# Substitutions in a minibinder against a chalcone isomerase domain-containing protein

The target was a chalcone isomerase domain-containing protein from Halieaceae.

Target sequence: MYRYLASVILAALLAAATQASDNLEMVGEARLSVMFWSVYDSRLYSEDGRYDPGQRPLRLEIEYLRDISASALVDRTGEEWDHLNLNHEGSQAWLEELRGLWPDVTKNDVLALDLDEQNRSTFLLNGEPLGVIEDPAFGEHFLAIWLSPDTSRPALRRALIGSL

Starting binder sequence: SKNYTEEEIEKQLEMLRELLKKFLEENPDDYDEIRWVLTDIRYLIKFEYNEEQQKRFIKMVKEVLEEYGFDEFAYIFDNN

A model of the two together, with the target as the first chain:
């Protein structure tokens, strides 16, 4: 009962937070599955429901369908940045910052990133602010994991940006 | 939670074997995609199963990789 109501309340709180900053509209959504494992549902939001690179504000929501440790989330982030050739001294510092910021996630947790007009990155867990990464380069690097033309998951990207 | 019975583990091993074989047959030349999918499989094996079950899954994946000529990717499952 509480978990079911928390899911409904979380959606309302996320919508309310979106309404407080801007009236964000869904651009697209996609499920990441690996073999028979469903891993997460992702959703991308923008002011007009369209994807335009560089347009802000932008929100990415990841709703986990399985339990994943914080260390695994950070390790995978580093591997995705390696794939994109986004290695520089700043990226290692960002991974360490994420180790201090991200908790373990459990099934039905929503980890969201809000990227504002100053390119500040706010992470939220189930609508609750986890922290802000002020470096304007971080958000673009992080979103590139899903939104770069060179993403490891081109089908996921197409669905997220509304290009189905 | 992840408390699988032995019957459930055997079923999941067989499902992964068949899906992995199909994936490799359908994507024989896309080495970047193969690497990324195998990396994802490694993470899911680590989080979904206990150590004994992980060893069984890793052994099966390495056998499929060798059968299909992709044993160069077996290193992905080292150091788990």
């Amino acid at each position: 009962m509480y978990r079911y109501l928390a899911s409904v309340i979380l959606a309302a709180l996320l919508a309310a937070a979106t309404q407080a900053s801007d009236n964000l509209e869904m651009v697209g959504e996609a499920r990441l599955s690996v073999m028979f494992w469903s891993v997460y549902d992702s959703r991308l939001y923008s002011e007009d429901g369209r994807y335009d690179p560089g347009q802000r504000p932008l929100r990415l929501e990841i709703e986990y369908l399985r339990d994943i440790s914080a260390s695994a989330l950070v390790d995978r982030t580093g591997e995705e940045w390696d794939h994109l050739n986004l290695n520089h001294e700043g990226s290692q510092a960002w991974l360490e910052e994420l180790r201090g910021l991200w908790p373990d996630v459990t099934k039905n947790d929503v980890l969201a990133l809000d990227l504002d007009e100053q390119n500040r990155s706010t992470f939220l867990l189930n609508g609750e602010p986890l922290g802000v990464i002020e470096d304007p380069a971080f958000g673009e690097h992080f979103l590139a994991i899903w939104l770069s033309p060179d993403t490891s998951r081109p089908a996921l990207r197409r669905a997220l940006i509304g290009s189905l | 939670s992840k408390n699988y019975t032995e019957e459930e583990i055997e079923k999941q091993l067989e499902m992964l074997r068949e899906l992995l074989k199909k994936f490799l047959e359908e994507n024989p030349d896309d080495y970047d995609e193969i690497r990324w999918v195998l990396t994802d499989i490694r993470y899911l094996i680590k989080f979904e199963y206990n150590e004994e079950q992980q060893k069984r899954f890793i052994k099966m994946v390495k056998e499929v990789l060798e059968e299909y000529g992709f044993d160069e990717f077996a290193y992905i499952f080292d150091n788990n």

Every structure and binding effect described here was predicted by computation, not measured.

## p.Tyr43Met

With p.Tyr43Met, the candidate ranked about the same as the starting design, which remained the running best. Tyr43, in the binder's second helix, had rested against target Asp75, Arg76 and Glu79 and hydrogen-bonded to Glu79. Methionine kept only the Arg76 contact, suggesting that the tyrosine's other interactions added little.

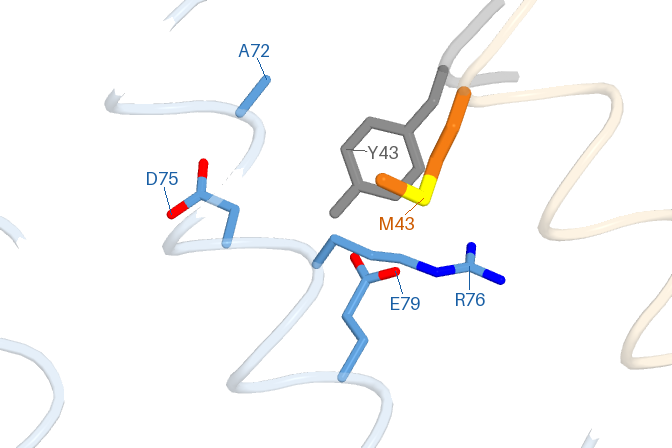
The p.Tyr43Met site, with the old side chain in gray, the new one in orange, and target Ala72, Asp75, Arg76 and Glu79 in blue. These views use one predicted model apiece and draw its polar contacts as dashes; a bond that most other predictions lack is treated as absent in the text.

## p.Phe23Tyr + p.Glu33Asp

Combining p.Phe23Tyr + p.Glu33Asp left the ranking essentially unchanged, and neither was kept. Either aromatic ring at position 23, in the binder's first helix, lay against target Met35. In the second helix, Glu33 had only grazed target Ser152 and Arg153, so there was probably little to lose when the shorter aspartate made no lasting contact.

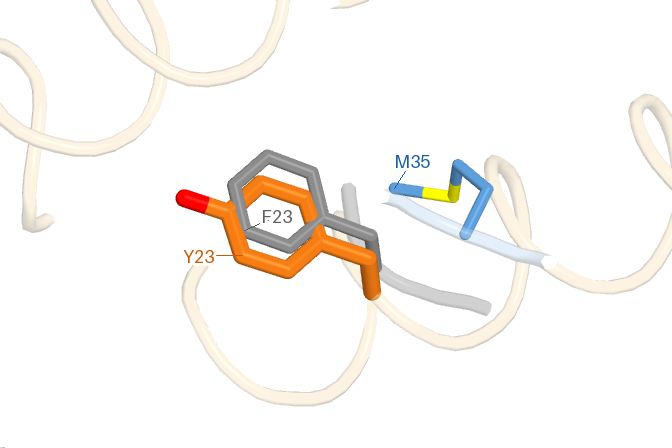
The p.Phe23Tyr substitution beside target Met35.

## p.Asp40Val

The p.Asp40Val candidate ranked far better and became the running best. Asp40, in the second helix, had touched target Val34 and formed salt bridges with target Arg76 and Arg153. Valine retained just the Val34 contact. Burying a carboxylate means stripping away its water, and here that cost may have outweighed the salt bridges.

Nearby, binder Trp36 traded its contacts with target Arg76 and Glu79 and its hydrogen bond to His83 for contact with Val34 and hydrogen bonds to Glu80 and Ser152. This rearrangement may also have helped.

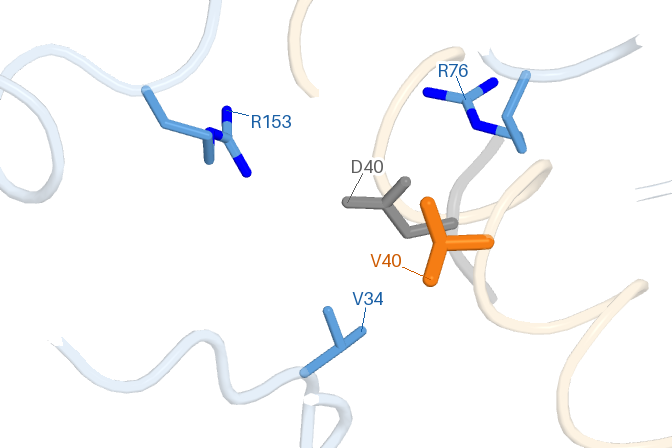
The p.Asp40Val substitution among target Val34, Arg76 and Arg153.

## p.Glu33Asp + p.Glu48Arg

Together, p.Glu33Asp + p.Glu48Arg ranked far worse and were discarded. In the running best, both second-helix glutamates formed salt bridges, Glu33 with target Arg153 and Glu48 with target Arg66. The candidate could not be placed reliably on the target. Repulsion between the new arginine and Arg66 was a plausible cause, although the two substitutions were not separated.

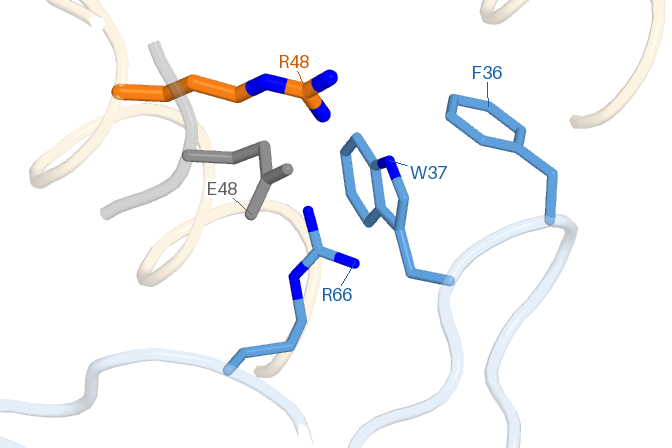
The p.Glu48Arg site with target Phe36, Trp37 and Arg66.

## p.Glu33Phe + p.Trp36Met

The pair p.Glu33Phe + p.Trp36Met ranked worse, so the running best stood. Binder Phe33 leaned on target Arg153 but could not form a salt bridge. Binder Met36 touched target Glu80, His83 and Ser152, without the tryptophan's hydrogen bonds or its nonpolar contacts with target Leu32 and Val34. Either substitution could have caused the decline.

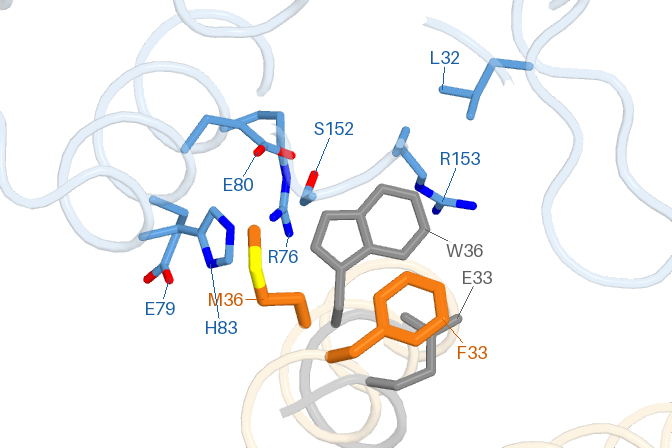
The p.Glu33Phe + p.Trp36Met sites with target residues including Leu32, Glu80, His83, Ser152 and Arg153.

## p.Glu48Phe

On its own, p.Glu48Phe ranked far worse and was dropped. It removed the charge that paired with target Arg66, and the modelled binding position became uncertain. Since phenylalanine is neutral, losing the salt bridge or adding bulk was apparently damaging even without charge repulsion.

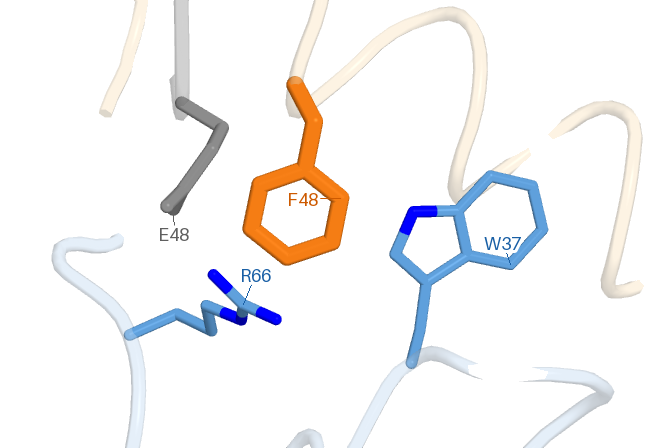
The p.Glu48Phe site with target Trp37 and Arg66.

## p.Ile45Tyr

A candidate carrying p.Ile45Tyr ranked far worse and went no further. Ile45, in the second helix, had only brushed target Trp37, and tyrosine found no stable partner. Binder Phe47 lost contact with target Ala72, and binder Glu48 lost its packing against target Arg66, but other contacts formed. These changes did not clearly explain so large a drop.

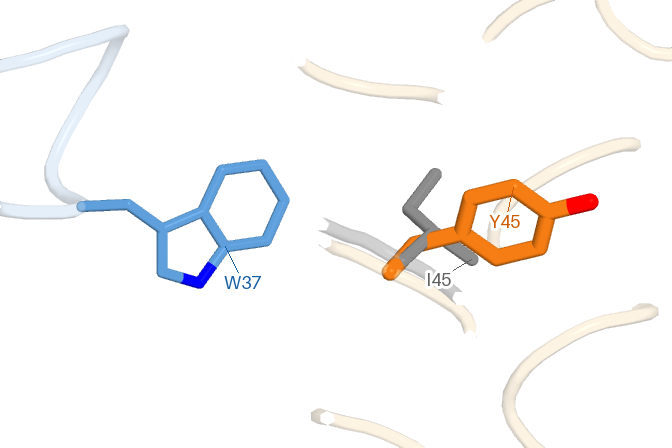
The p.Ile45Tyr substitution near target Trp37.

## p.Glu48Asp

Shortening the side chain through p.Glu48Asp made no real difference to the ranking, and Glu48 stayed. Aspartate preserved the salt bridge with target Arg66 and added a hydrogen bond to target Trp37. Alongside the arginine and phenylalanine results, this suggested that negative charge mattered more here than exact length.

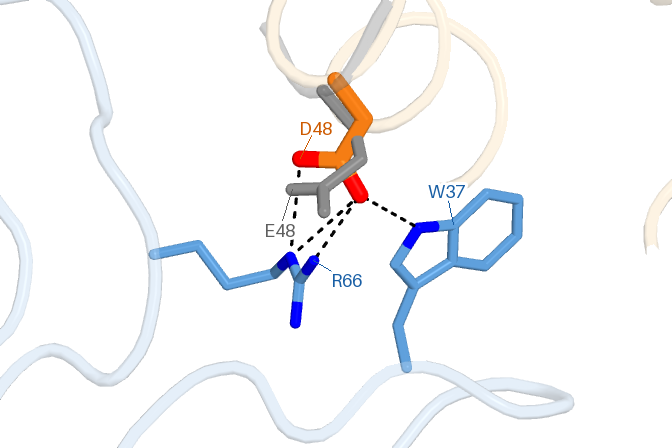
The p.Glu48Asp substitution with target Trp37 and Arg66.

## p.Phe47Gln

After p.Phe47Gln, the design ranked far worse, so phenylalanine was retained. Its ring, late in the second helix, had covered target Ser69 and Ala72. Glutamine instead hydrogen-bonded to target Arg66 and the backbone of Asp67. Such bonds compete with water and probably could not repay the lost packing.

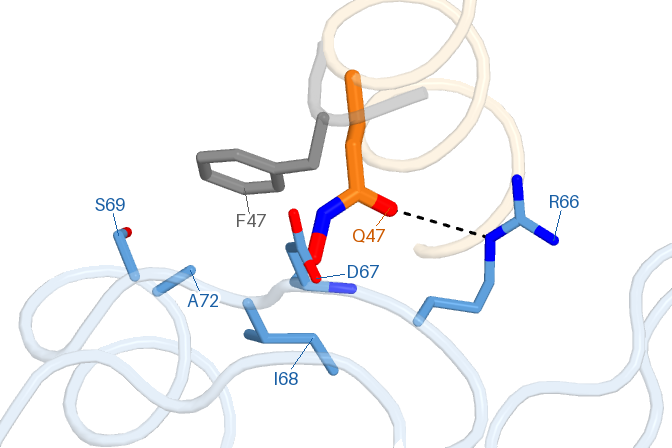
The p.Phe47Gln site alongside target Arg66, Asp67, Ile68, Ser69 and Ala72.

## p.Leu44Tyr

The p.Leu44Tyr substitution ranked far worse and was rejected. Leu44, in the second helix, had nestled against target Trp37 and Val39. Tyrosine kept Trp37, exchanged Val39 for target Arg66 and hydrogen-bonded to the backbone of target Ser38.

The whole binder shifted, costing its Trp36 the hydrogen bonds to target Glu80 and Ser152 and bringing its Asp32 near the like charges of target Glu79 and Asp82. The ring was probably too large for the leucine's space.

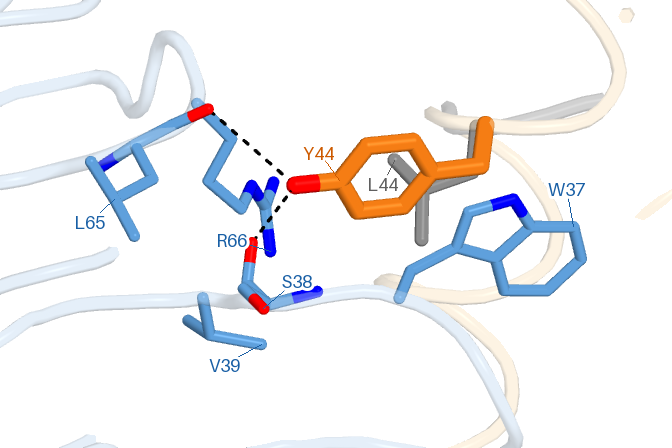
The p.Leu44Tyr site, with the old binder overlaid on the new pose, beside target Trp37, Ser38, Val39, Leu65 and Arg66.

## p.Trp36Glu

With p.Trp36Glu, the candidate ranked far worse and was set aside. Glutamate gained a salt bridge with target Arg76 and a hydrogen bond to His83, but gave up the indole's contacts with target Leu32, Val34, Ser152 and Arg153. It also put a negative charge beside target Glu80, formerly a hydrogen-bond partner. Lost packing and repulsion likely both contributed.

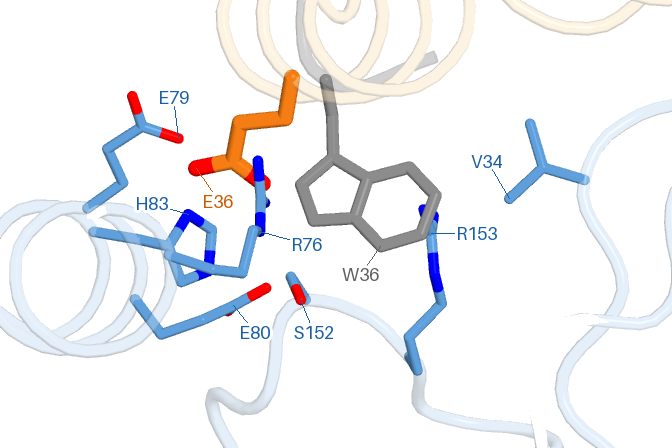
The p.Trp36Glu site with target residues including Val34, Arg76, Glu80 and His83.

## p.Tyr43Glu

The p.Tyr43Glu candidate ranked roughly level with the running best and did not replace it. Tyrosine's contacts with target Ala72 and Arg76 and its hydrogen bond to Glu79 gave way to a salt bridge with Arg76. Binder Arg35 also paired with target Glu79, and binder Thr39 hydrogen-bonded to target Arg76. The gains and losses seemed to balance.

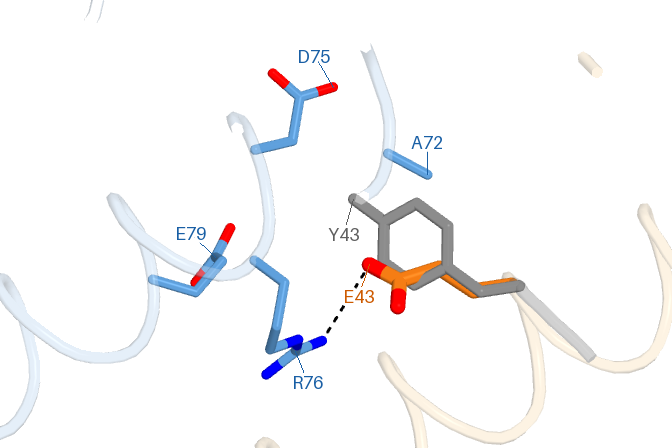
The p.Tyr43Glu substitution with target Ala72, Asp75, Arg76 and Glu79.

## p.Leu20Lys + p.Phe23Met

In the first helix, p.Leu20Lys + p.Phe23Met ranked far worse, and neither was carried forward. Both new side chains lay against target Met35, which Phe23 had contacted and Leu20 had scarcely reached, so the contacts did not explain the result. Adding a charge or removing a ring may have disturbed the binder's own hydrophobic packing.

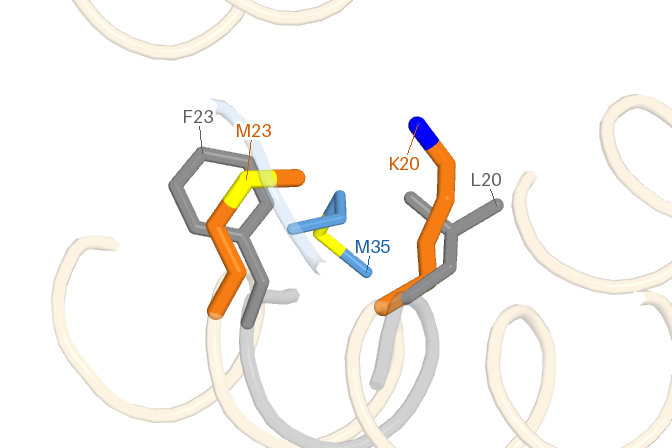
The p.Leu20Lys + p.Phe23Met substitutions near target Met35.

## p.Leu19Gln + p.Tyr43Met

The combination p.Leu19Gln + p.Tyr43Met ranked better, and both joined Val40 in the running best. Gln19, in the first helix, kept the leucine's contacts with target Met35 and Phe36 while adding a hydrogen bond to the Phe36 backbone. Binder Met43 lacked the hydrogen bond to target Glu79 but reached target Ile68 as well as Ala72 and Arg76. Binder Thr39 gained a hydrogen bond to that arginine.

The earlier neutral result for p.Tyr43Met came before Val40 was present, so it could not establish which substitution helped here.

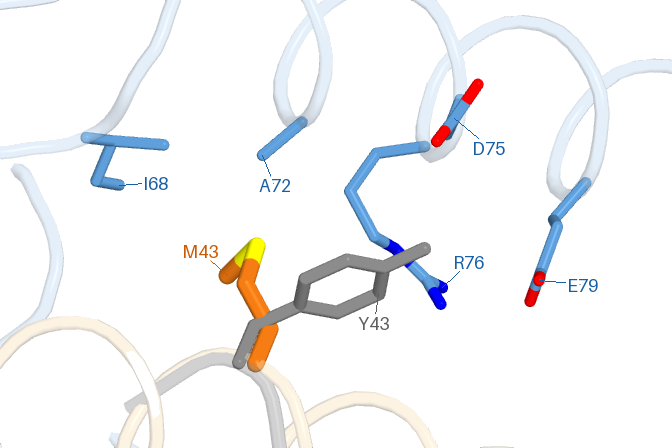
The p.Tyr43Met site with target Ile68, Ala72, Asp75, Arg76 and Glu79.

## p.Trp36Met + p.Val40Asp

Against the new running best, p.Trp36Met + p.Val40Asp ranked worse and was not adopted. Binder Asp40 recovered its salt bridges with target Arg76 and Arg153, while binder Glu33 lost its own with Arg153. Binder Met36 again lacked the indole's hydrogen bonds and its contact with target Val34. The decline fitted earlier results at both positions, without showing which mattered more.

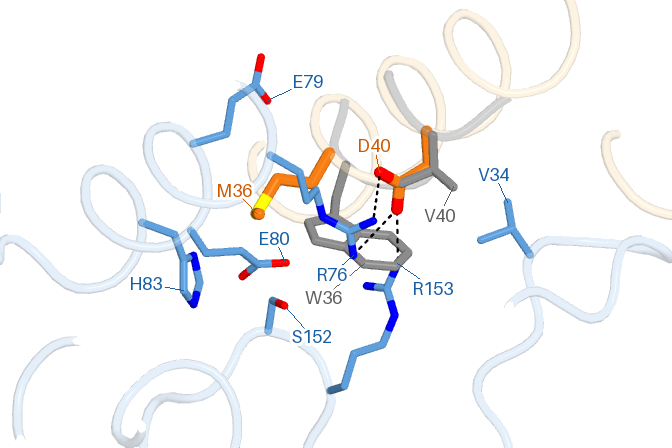
The p.Trp36Met + p.Val40Asp sites with target residues including Val34, Arg76, Glu80, Ser152 and Arg153.

## p.Gln12His + p.Trp36Gln

The candidate with p.Gln12His + p.Trp36Gln ranked worse, leaving the running best unchanged. His12, in the first helix, touched target Phe36 as glutamine had. Binder Gln36 only skimmed target Arg76, Glu79, Glu80, His83 and Ser152, and the salt bridge from binder Glu33 to target Arg153 disappeared. Losing the tryptophan seemed the likelier cause, though it was not isolated.

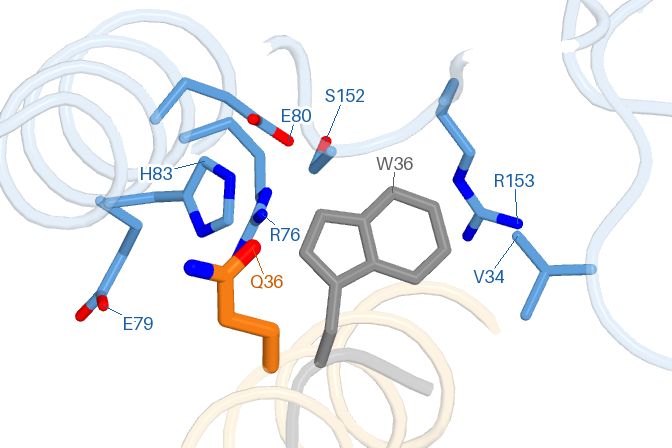
The p.Trp36Gln site with target residues including Val34, Glu80, His83, Ser152 and Arg153.

## The final design: p.Leu19Gln + p.Asp40Val + p.Tyr43Met

The overall best carried p.Leu19Gln + p.Asp40Val + p.Tyr43Met. It ranked far better than the starting design, and its interface was predicted with confidence.

Final binder sequence: SKNYTEEEIEKQLEMLREQLKKFLEENPDDYDEIRWVLTVIRMLIKFEYNEEQQKRFIKMVKEVLEEYGFDEFAYIFDNN

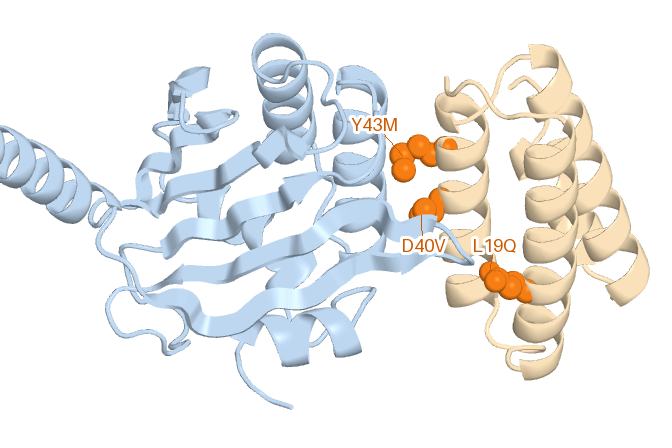
The whole final complex, with the target in pale blue, the binder in pale orange and the substituted side chains as orange spheres.

## What the predictions favored

The predictions favored nonpolar cover for the target stretch from Val34 to Val39. Binder position 40 did best with valine rather than aspartate, and position 44 with leucine rather than tyrosine. Binder Met15, Leu16, Phe23, Ile41 and Tyr49 extended that cover, and Gln19 added a backbone hydrogen bond.

Around this patch, the preferred binder residues were tryptophan at 36, combining packing with hydrogen bonds to target Glu80 and Ser152, phenylalanine at 47 over target Ser69 and Ala72, and either acidic residue at 48 facing target Arg66. Position 43 tolerated tyrosine, methionine or glutamate.

The rankings argued against replacing binder Trp36, making position 47 polar, removing the negative charge at 48, putting tyrosine at 44 or 45, or combining Lys20 with Met23. New salt bridges and hydrogen bonds generally brought no predicted gain when they came at the expense of nonpolar packing.